# An antibody Fv against a Vibrio CSD domain-containing protein

The target was a CSD domain-containing protein from Vibrio: MAMSGRIVNWDEKHGCGLIRSDATKEQIFFHITDMDVEALPPYITERVAFELETDFSGCGLAQHITPII

The starting Fv, numbered sequentially along each chain, was: VH: QVQLVESGGGVVRPGRSLRLSCAASGFTSPFYIDNWVRQAPGKGLEWVAYIISPSGAIYYRDSVKGRFTISRDDSKNTLYLQMNSLRTEDTAVYYCARNQFLPNEETNGIIYSAVWGLGTTVTVSS VL: DIVMTQSPLSLSVTPGEPASISCRSSQSLLLGDGKNYLDWYLQKPGHSPQLLIYLASNRASGVPDRFSGSGSGTEYTLKISRVEAEDVGVYYCMQDYSNTYTFGQGTKLEIK

A model of the two together, with the target as the first chain:
């Protein structure tokens, strides 16, 4: 299911950050390798669309991250 | 309950190999850094290598490059250190440590959480 | 490599007294994101290390509030407001600014 949110934390050193979901207001991790080139570089307040997926341990991770203009 | 358990230490002669394992359980973050850190008898801490999840980026201290290989098997949640061409200066207690990054739900910040194993002893002597 | 230098290397403290440990780096640990990539660890006798402070000033979970960290750039300080017997051990600063982490040489804290 497609979701939307804004980037609220960006850790350039480690290539990861947090998206706050528009619907749930929860913070969801993302990694820069899951961002479409049109969404790069990540910046605080950037509006994005994404898919919520789970990792090996069941933790939520944002994937297929694209910009919302 | 977060836990790291090392194994594979032992006594070997110079030039030989050992493989250390570190089994992880109870961790809940998709983003973490797994480390090997060693401590020679009576000495301080010395970082050896790390591997980043999810990117897979790997870094080594210069003195072990070409001899040591860090790897991870995600299906077993296990970190490895293959140590080849061992030298007497490699004698130490070897710790695995996981630095995981957690969201701070009260802020937009990241909380660091670090867990260390109990260590496994490697002795390289002639 | 970034050289980390601790001072003093040894402390002997009466319980209830404050303690202060300094750490100096051979180059700035302040990255362009405004963060200082300096951590503090404690290794109690017979135990593995534990994280006390991350990013210079943030207390790790479960660490008593008598521990505090400060500093920026090349100079950092760990303070214990009132030393307790359980605080005995060796304190290390560590930089994770670069891709090759380095520790200070350690500061041994003992109780008088």
């Amino acid at each position: 299911m497609a979701m939307s949110g804004r980037i609220v934390n960006w850790d350039e050193k480690h290539g990861c950050g947090l998206i706050r979901s528009d619907a749930t207001k929860e913070q969801i991790f993302f990694h820069i390798t899951d961002m479409d080139v049109e969404a790069l570089p990540p910046y605080i307040t950037e509006r994005v669309a994404f898919e919520l997926e789970t990792d090996f341990s069941g933790c939520g991770l944002a994937q297929h991250i694209t910009p919302i203009i | 309950q977060v836990q790291l358990v090392e194994s594979g230490g032992g006594v070997v002669r110079p030039g030989r190999s050992l493989r250390l394992s570190c089994a992880a359980s109870g961790f809940t973050s998709p983003f973490y850094i797994d480390n090997w850190v060693r401590q020679a008898p009576g000495k301080g801490l010395e970082w050896v290598a790390y591997i980043i999840s999810p990117s897979g980026a790997i870094y080594y201290r210069d003195s072990v490059k070409g001899r040591f290989t860090i790897s991870r098997d995600d299906s077993k949640n296990t970190l490895y250190l293959q140590m080849n061409s061992l030298r007497t200066e490699d004698t130490a207690v070897y710790y695995c440590a996981r630095n995981q990054f957690l969201p701070n739900e009260e802020t937009n910040g990241i909380i660091y959480s670090a867990v260390w194993g109990l260590g496994t002893t490697v002795t390289v002597s002639s | 490599d970034i050289v980390m230098t601790q001072s003093p290397l040894s402390l002997s403290v009466t319980p209830g007294e404050p303690a202060s440990i300094s750490c100096r780096s051979s180059q700035s640990l302040l990255l362009g994101d405004g963060k200082n990539y300096l951590d503090w660890y404690l290794q109690k006798p017979g135990h593995s290390p534990q994280l006390l402070i991350y990013l210079a000033s943030n207390r790790a979970s479960g660490v008593p509030d008598r521990f505090s960290g400060s500093g920026s750039g090349t100079e950092y300080t760990l303070k214990i407001s009132r030393v307790e017997a359980e605080d005995v051990g060796v304190y290390y600063c560590m930089q994770d600014y670069s891709n090759t982490y380095t520790f200070g040489q350690g500061t041994k804290l003992e109780i008088k």

All structures and binding outcomes here were computed predictions, not measurements.

## CDR-H3 and the target's strands

We begin with VH N108E + VL S98D, which was predicted to bind about as well as its parent, the starting design. In CDR-H3, glutamate made a salt bridge with target R20 but gave up asparagine's hydrogen bond to Q27. VL D98 gained a backbone hydrogen bond to target K13. Gains and losses may have cancelled, and the parent stayed.

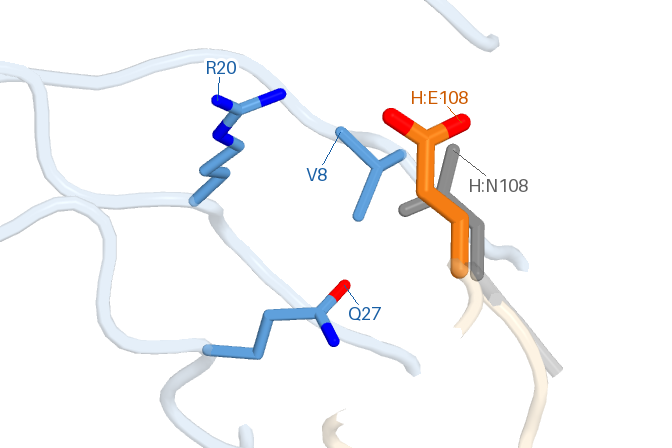
VH N108E, with the old side chain gray, the new one orange, and target V8, R20 and Q27 blue. Each close-up shows one of several predicted models, with close polar atoms joined by dashes; the text goes by what most predictions agree on, which may be fewer bonds.

VH S29G + S55P + N108R + G109R made a poorer predicted binder, with no reliable placement on the target. VH N108 had hydrogen-bonded to target R20, so nearby arginines may have been repelled, though four changes shared the result.

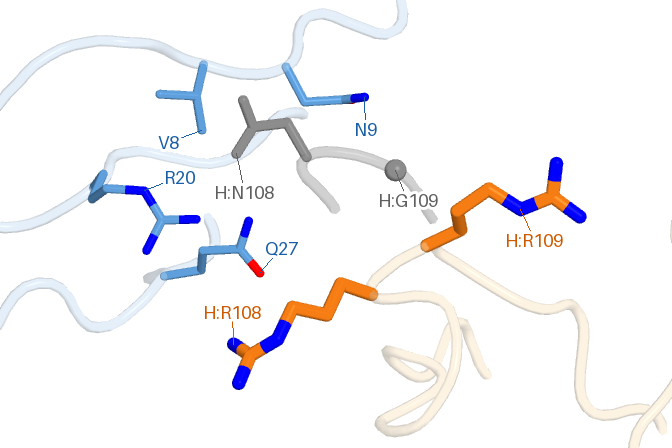
VH N108R + G109R overlaid on the parent's pose, with target V8, N9, R20 and Q27.

With VH P103R + N104P, we got a far poorer predicted binder, its position uncertain. VH P103 had rested against target L18 and F29, a hydrophobic patch probably ill suited to arginine. The new proline may also have distorted the loop.

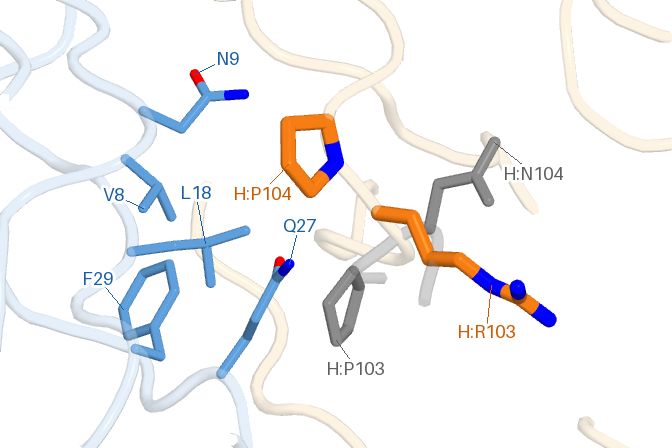
VH P103R + N104P near target L18, Q27 and F29.

The mutant VH P30G + Q100Y + N108D + Y112I was a poorer predicted binder and lacked a dependable pose. Glycine removed the CDR-H1 proline ring that had lain against target F29, C59 and L61, one plausible cost.

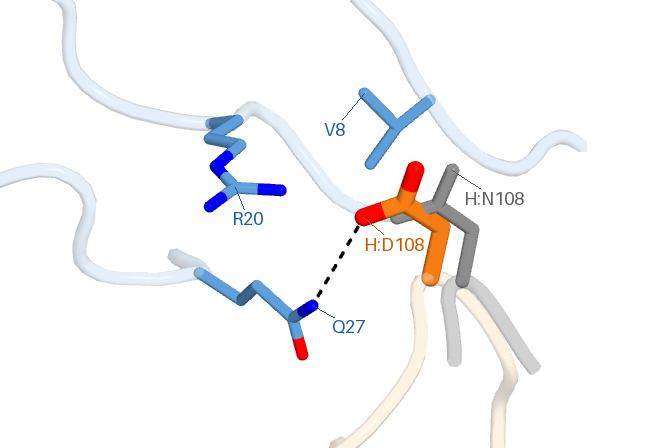
VH N108D beside target V8, R20 and Q27.

Next came VH N104I + T107H, a poorer predicted binder. Both original residues had met target Q27, N104 lightly and T107 through a backbone hydrogen bond. Without a trustworthy new pose, the cause remained unclear.

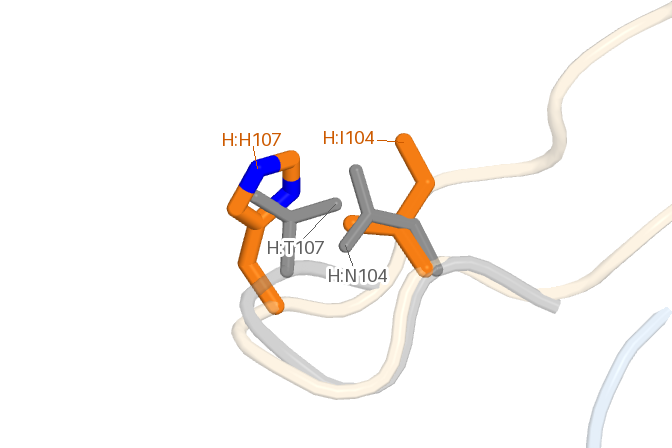
A close-up of VH N104I + T107H.

VH I52P + G109E gave a comparable predicted binder and was not kept. Neither residue at VH 52 steadily touched the target, and position 109 still only brushed target N9 and L18. CDR-L1 gained hydrogen bonds to target E12, while VH N108 lost its bond to R20 and some VH packing disappeared.

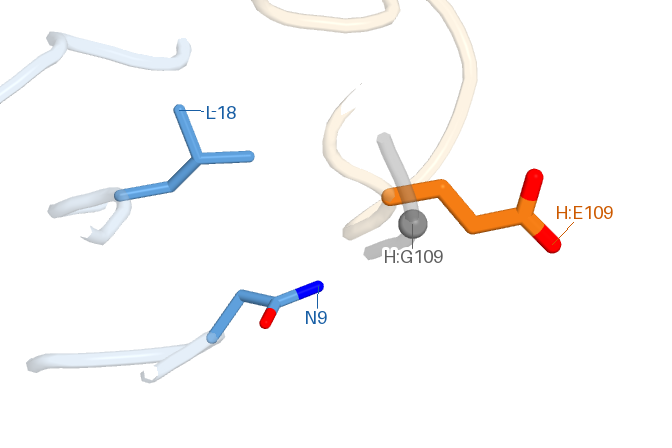
VH G109E beside target N9 and L18.

VH S55L + P103I + N104L + Y112G produced a much poorer predicted binder that could not be placed reliably. Isoleucine kept position 103 hydrophobic, and the other three sites had only grazed the target, so the old contacts offered little explanation.

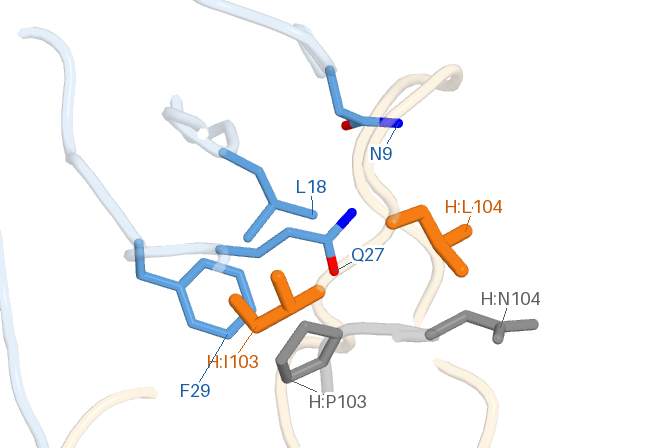
VH P103I + N104L overlaid on the parent's pose, with target N9, L18, Q27 and F29.

For VH S55K + P103K + N104Q + G109D, the result was a poorer predicted binder with an unsettled pose. Like arginine earlier, lysine at VH 103 may have been a bad match for target L18 and F29. Our parent was still the starting design.

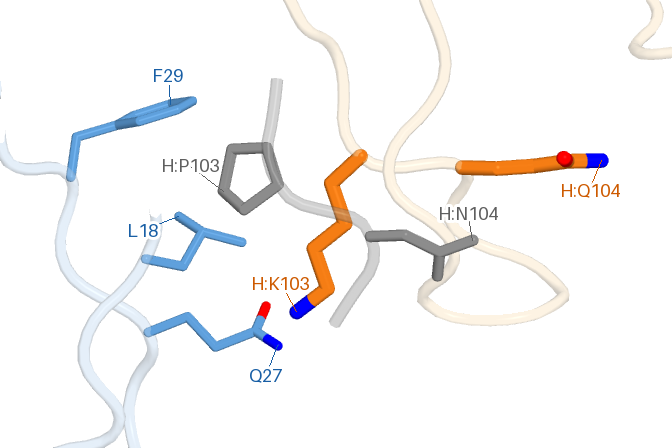
VH P103K + N104Q overlaid on the parent's pose, with target L18, Q27 and F29.

Then came VH I52F + E105S + N108D + VL L31Y, a better predicted binder and the new parent. In CDR-H2, F52 reached target H31, where isoleucine had made no lasting contact. VH D108 formed a salt bridge with target R20 and, unlike the longer glutamate, kept the hydrogen bond to Q27. VH S105 still grazed target Q27, and VL Y31 still leaned on target K13. The new contacts plausibly helped, but remember that N108D had also appeared in a poorer mutant.

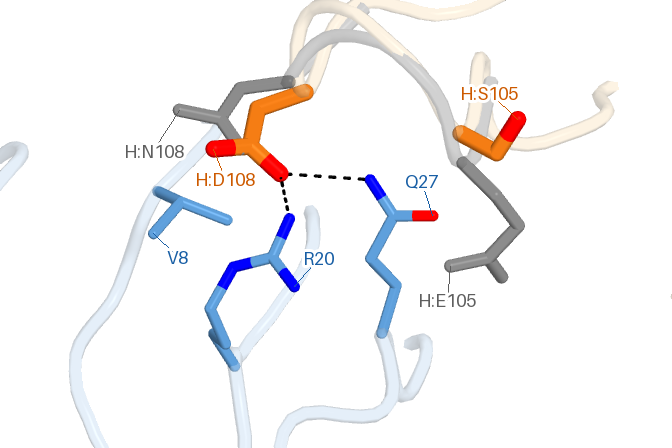
VH E105S + N108D with target V8, R20 and Q27.

## CDR-H1 and the surface around target F29

VH F31I + A57P + L102E + VL L30V was a better predicted binder, and all four changes carried forward. The smaller VH I31 kept target C16 and F29 but let go of F30, H31 and L61, while VH P30 regained packing against L61. VH 102 still skimmed target F29, and the other two sites had no stable contact. Perhaps less bulk let CDR-H1 settle more comfortably.

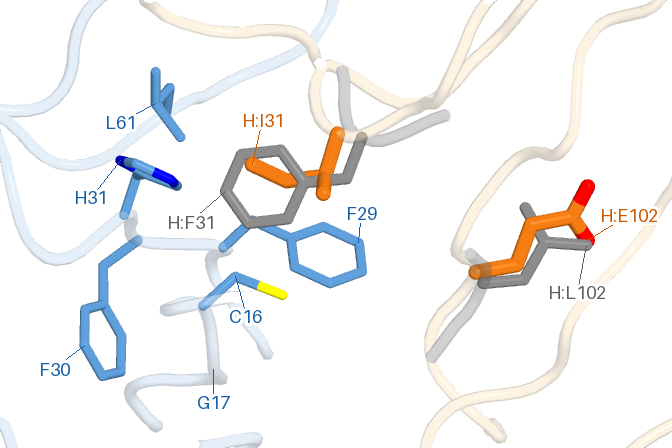
VH F31I + L102E with target C16, F29, F30, H31 and L61.

VH F27N + P103V yielded a better predicted binder, which became the parent. VH 27 remained in light contact with target S57 and C59. Valine covered target L18, Q27 and F29 as proline had, but backbone hydrogen bonding to Q27 moved from VH N104 and T107 to S105. Removing the ring may have let the loop adjust while staying hydrophobic.

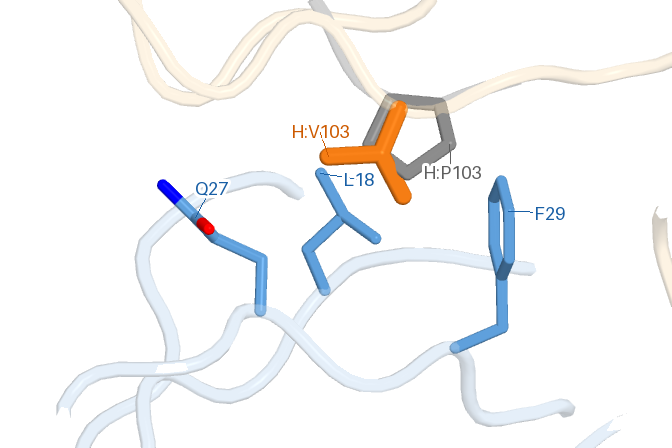
VH P103V with target L18, Q27 and F29.

Now take VH T28S + P30N: a far poorer predicted binder. VH 28 still only brushed target C59. Asparagine at VH 30 gained a hydrogen bond to the backbone of target G60 but lost proline's packing against F29, and framework VH S75 came off target F56. The polar bond apparently could not replace that packing.

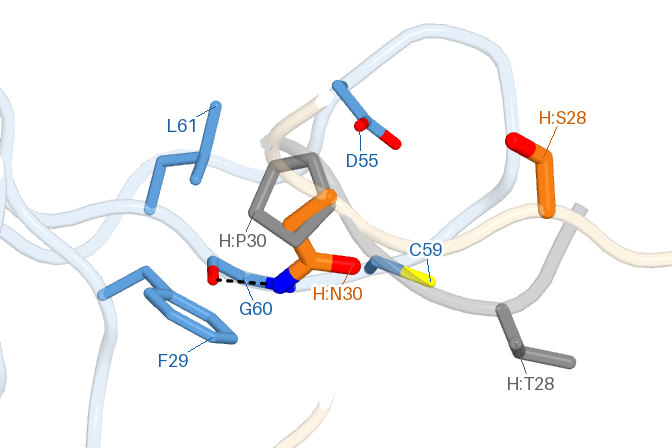
VH T28S + P30N with target F29, C59, G60 and L61.

## Around target K13 and H14, and back to CDR-H3

VH G109E + VL D96W was a better predicted binder and took over as parent. In CDR-L3, tryptophan kept the backbone hydrogen bond to target K13 and added packing against H14. That broad ring seemed the likelier contributor, since VH E109 only grazed target N9 and L18 and had appeared earlier without a gain.

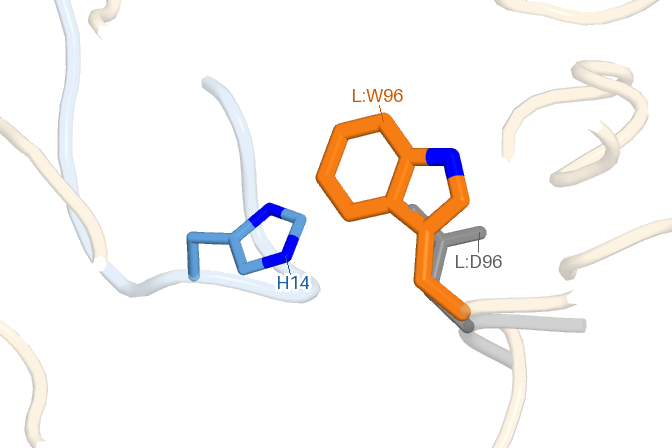
VL D96W beside target H14.

With VH S105H + E109A, the mutant was neither a better nor a poorer predicted binder, so the parent stayed. Histidine added a hydrogen bond to target Q27 alongside the backbone one, to no evident benefit. Alanine touched target N9 and L18 as lightly as glutamate had.

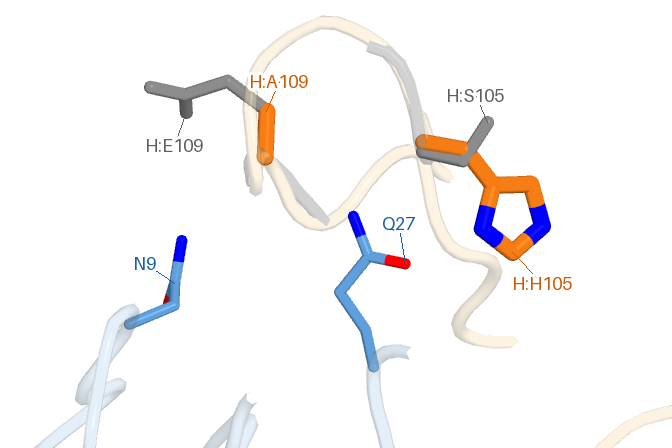
VH S105H + E109A with target N9 and Q27.

VH F52Y + E102M came out as a similar predicted binder and was not retained. Tyrosine preserved the packing against target H14 and H31 and added a hydrogen bond to the H14 backbone. VH 102 stayed marginal, and either aromatic ring appeared acceptable at VH 52.

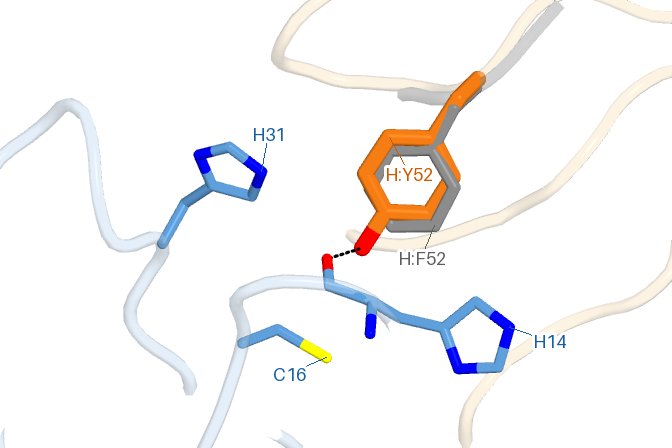
VH F52Y with target H14, C16 and H31.

VH F52Y + V103I + E109Q + VL Y31D made a much poorer predicted binder. VH Y52 behaved as before, and VH 103 and 109 kept their contacts. In CDR-L1, however, D31 scarcely reached target K13, and VL W96 lost its backbone bond to that lysine. An opposite charge may have been no substitute for a ring along lysine's hydrocarbon stem, although the bulkier VH I103 could also have contributed.

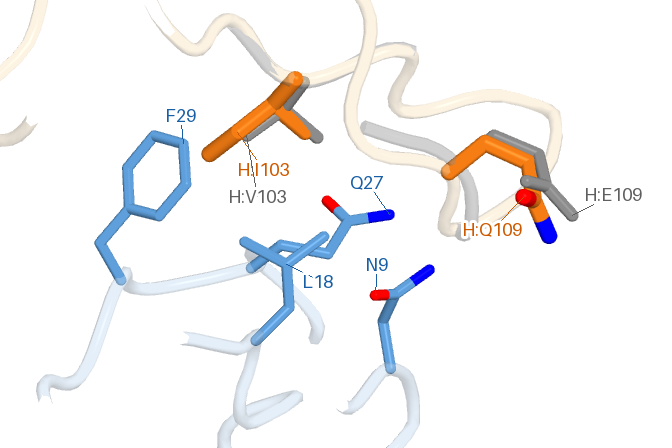
VH V103I + E109Q with target N9, L18, Q27 and F29.

VH P54G + VL Y31R was a far poorer predicted binder, with no dependable pose. VH P54 had rested on target H31, and VL Y31 on target K13. Glycine probably sacrificed packing and rigidity, while arginine may have repelled the lysine.

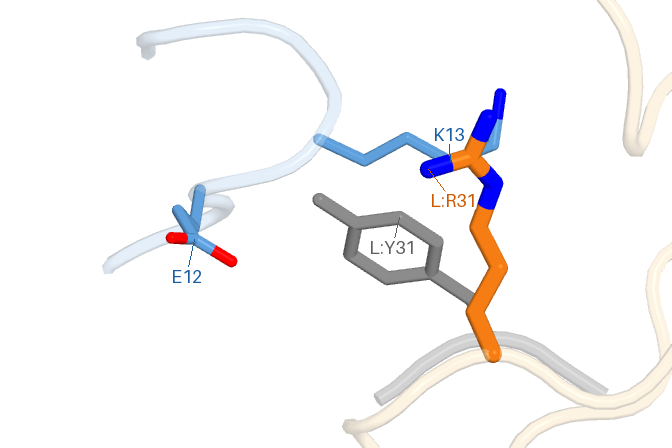
VL Y31R overlaid on the parent's pose, with target E12 and K13.

## The whole interface

The best design was the parent established by VH G109E + VL D96W, a far better predicted binder than the start, with a confidently modelled interface: VH: QVQLVESGGGVVRPGRSLRLSCAASGNTSPIYIDNWVRQAPGKGLEWVAYIFSPSGPIYYRDSVKGRFTISRDDSKNTLYLQMNSLRTEDTAVYYCARNQFEVNSETDEIIYSAVWGLGTTVTVSS VL: DIVMTQSPLSLSVTPGEPASISCRSSQSLVYGDGKNYLDWYLQKPGHSPQLLIYLASNRASGVPDRFSGSGSGTEYTLKISRVEAEDVGVYYCMQWYSNTYTFGQGTKLEIK

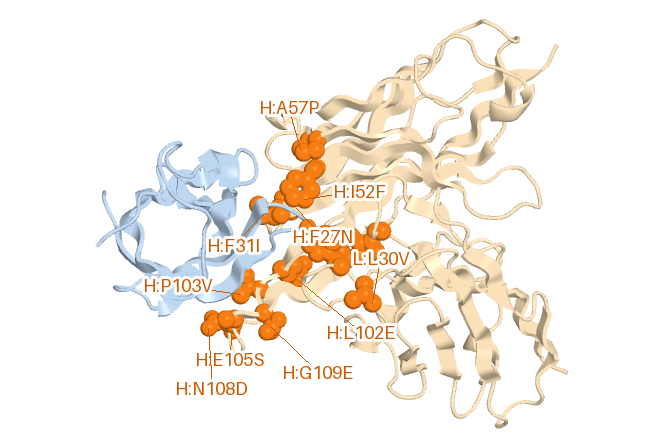
The final complex, with the target pale blue, the binder pale orange, and side chains differing from the start as orange spheres.

So what did this target want? The predictions favored hydrophobic cover over target C16, L18 and F29, supplied by VH P30, I31, F101, V103 and I110. At the polar edge, they favored a short acid at VH 108, reaching both target R20 and Q27. Around target K13, H14 and H31, they favored rings: VH F52 or Y52, VH P54, and VL Y31, Y37 and W96. VH 102, 105 and 109 tolerated some variety.

They argued against positive charge at VH 103 or 108, either charge at VL 31, and giving up the prolines at VH 30 and 54. Because changes always came in groups, each preference remained an inference. Overall, the predictions favored well-fitted packing more consistently than extra hydrogen bonds.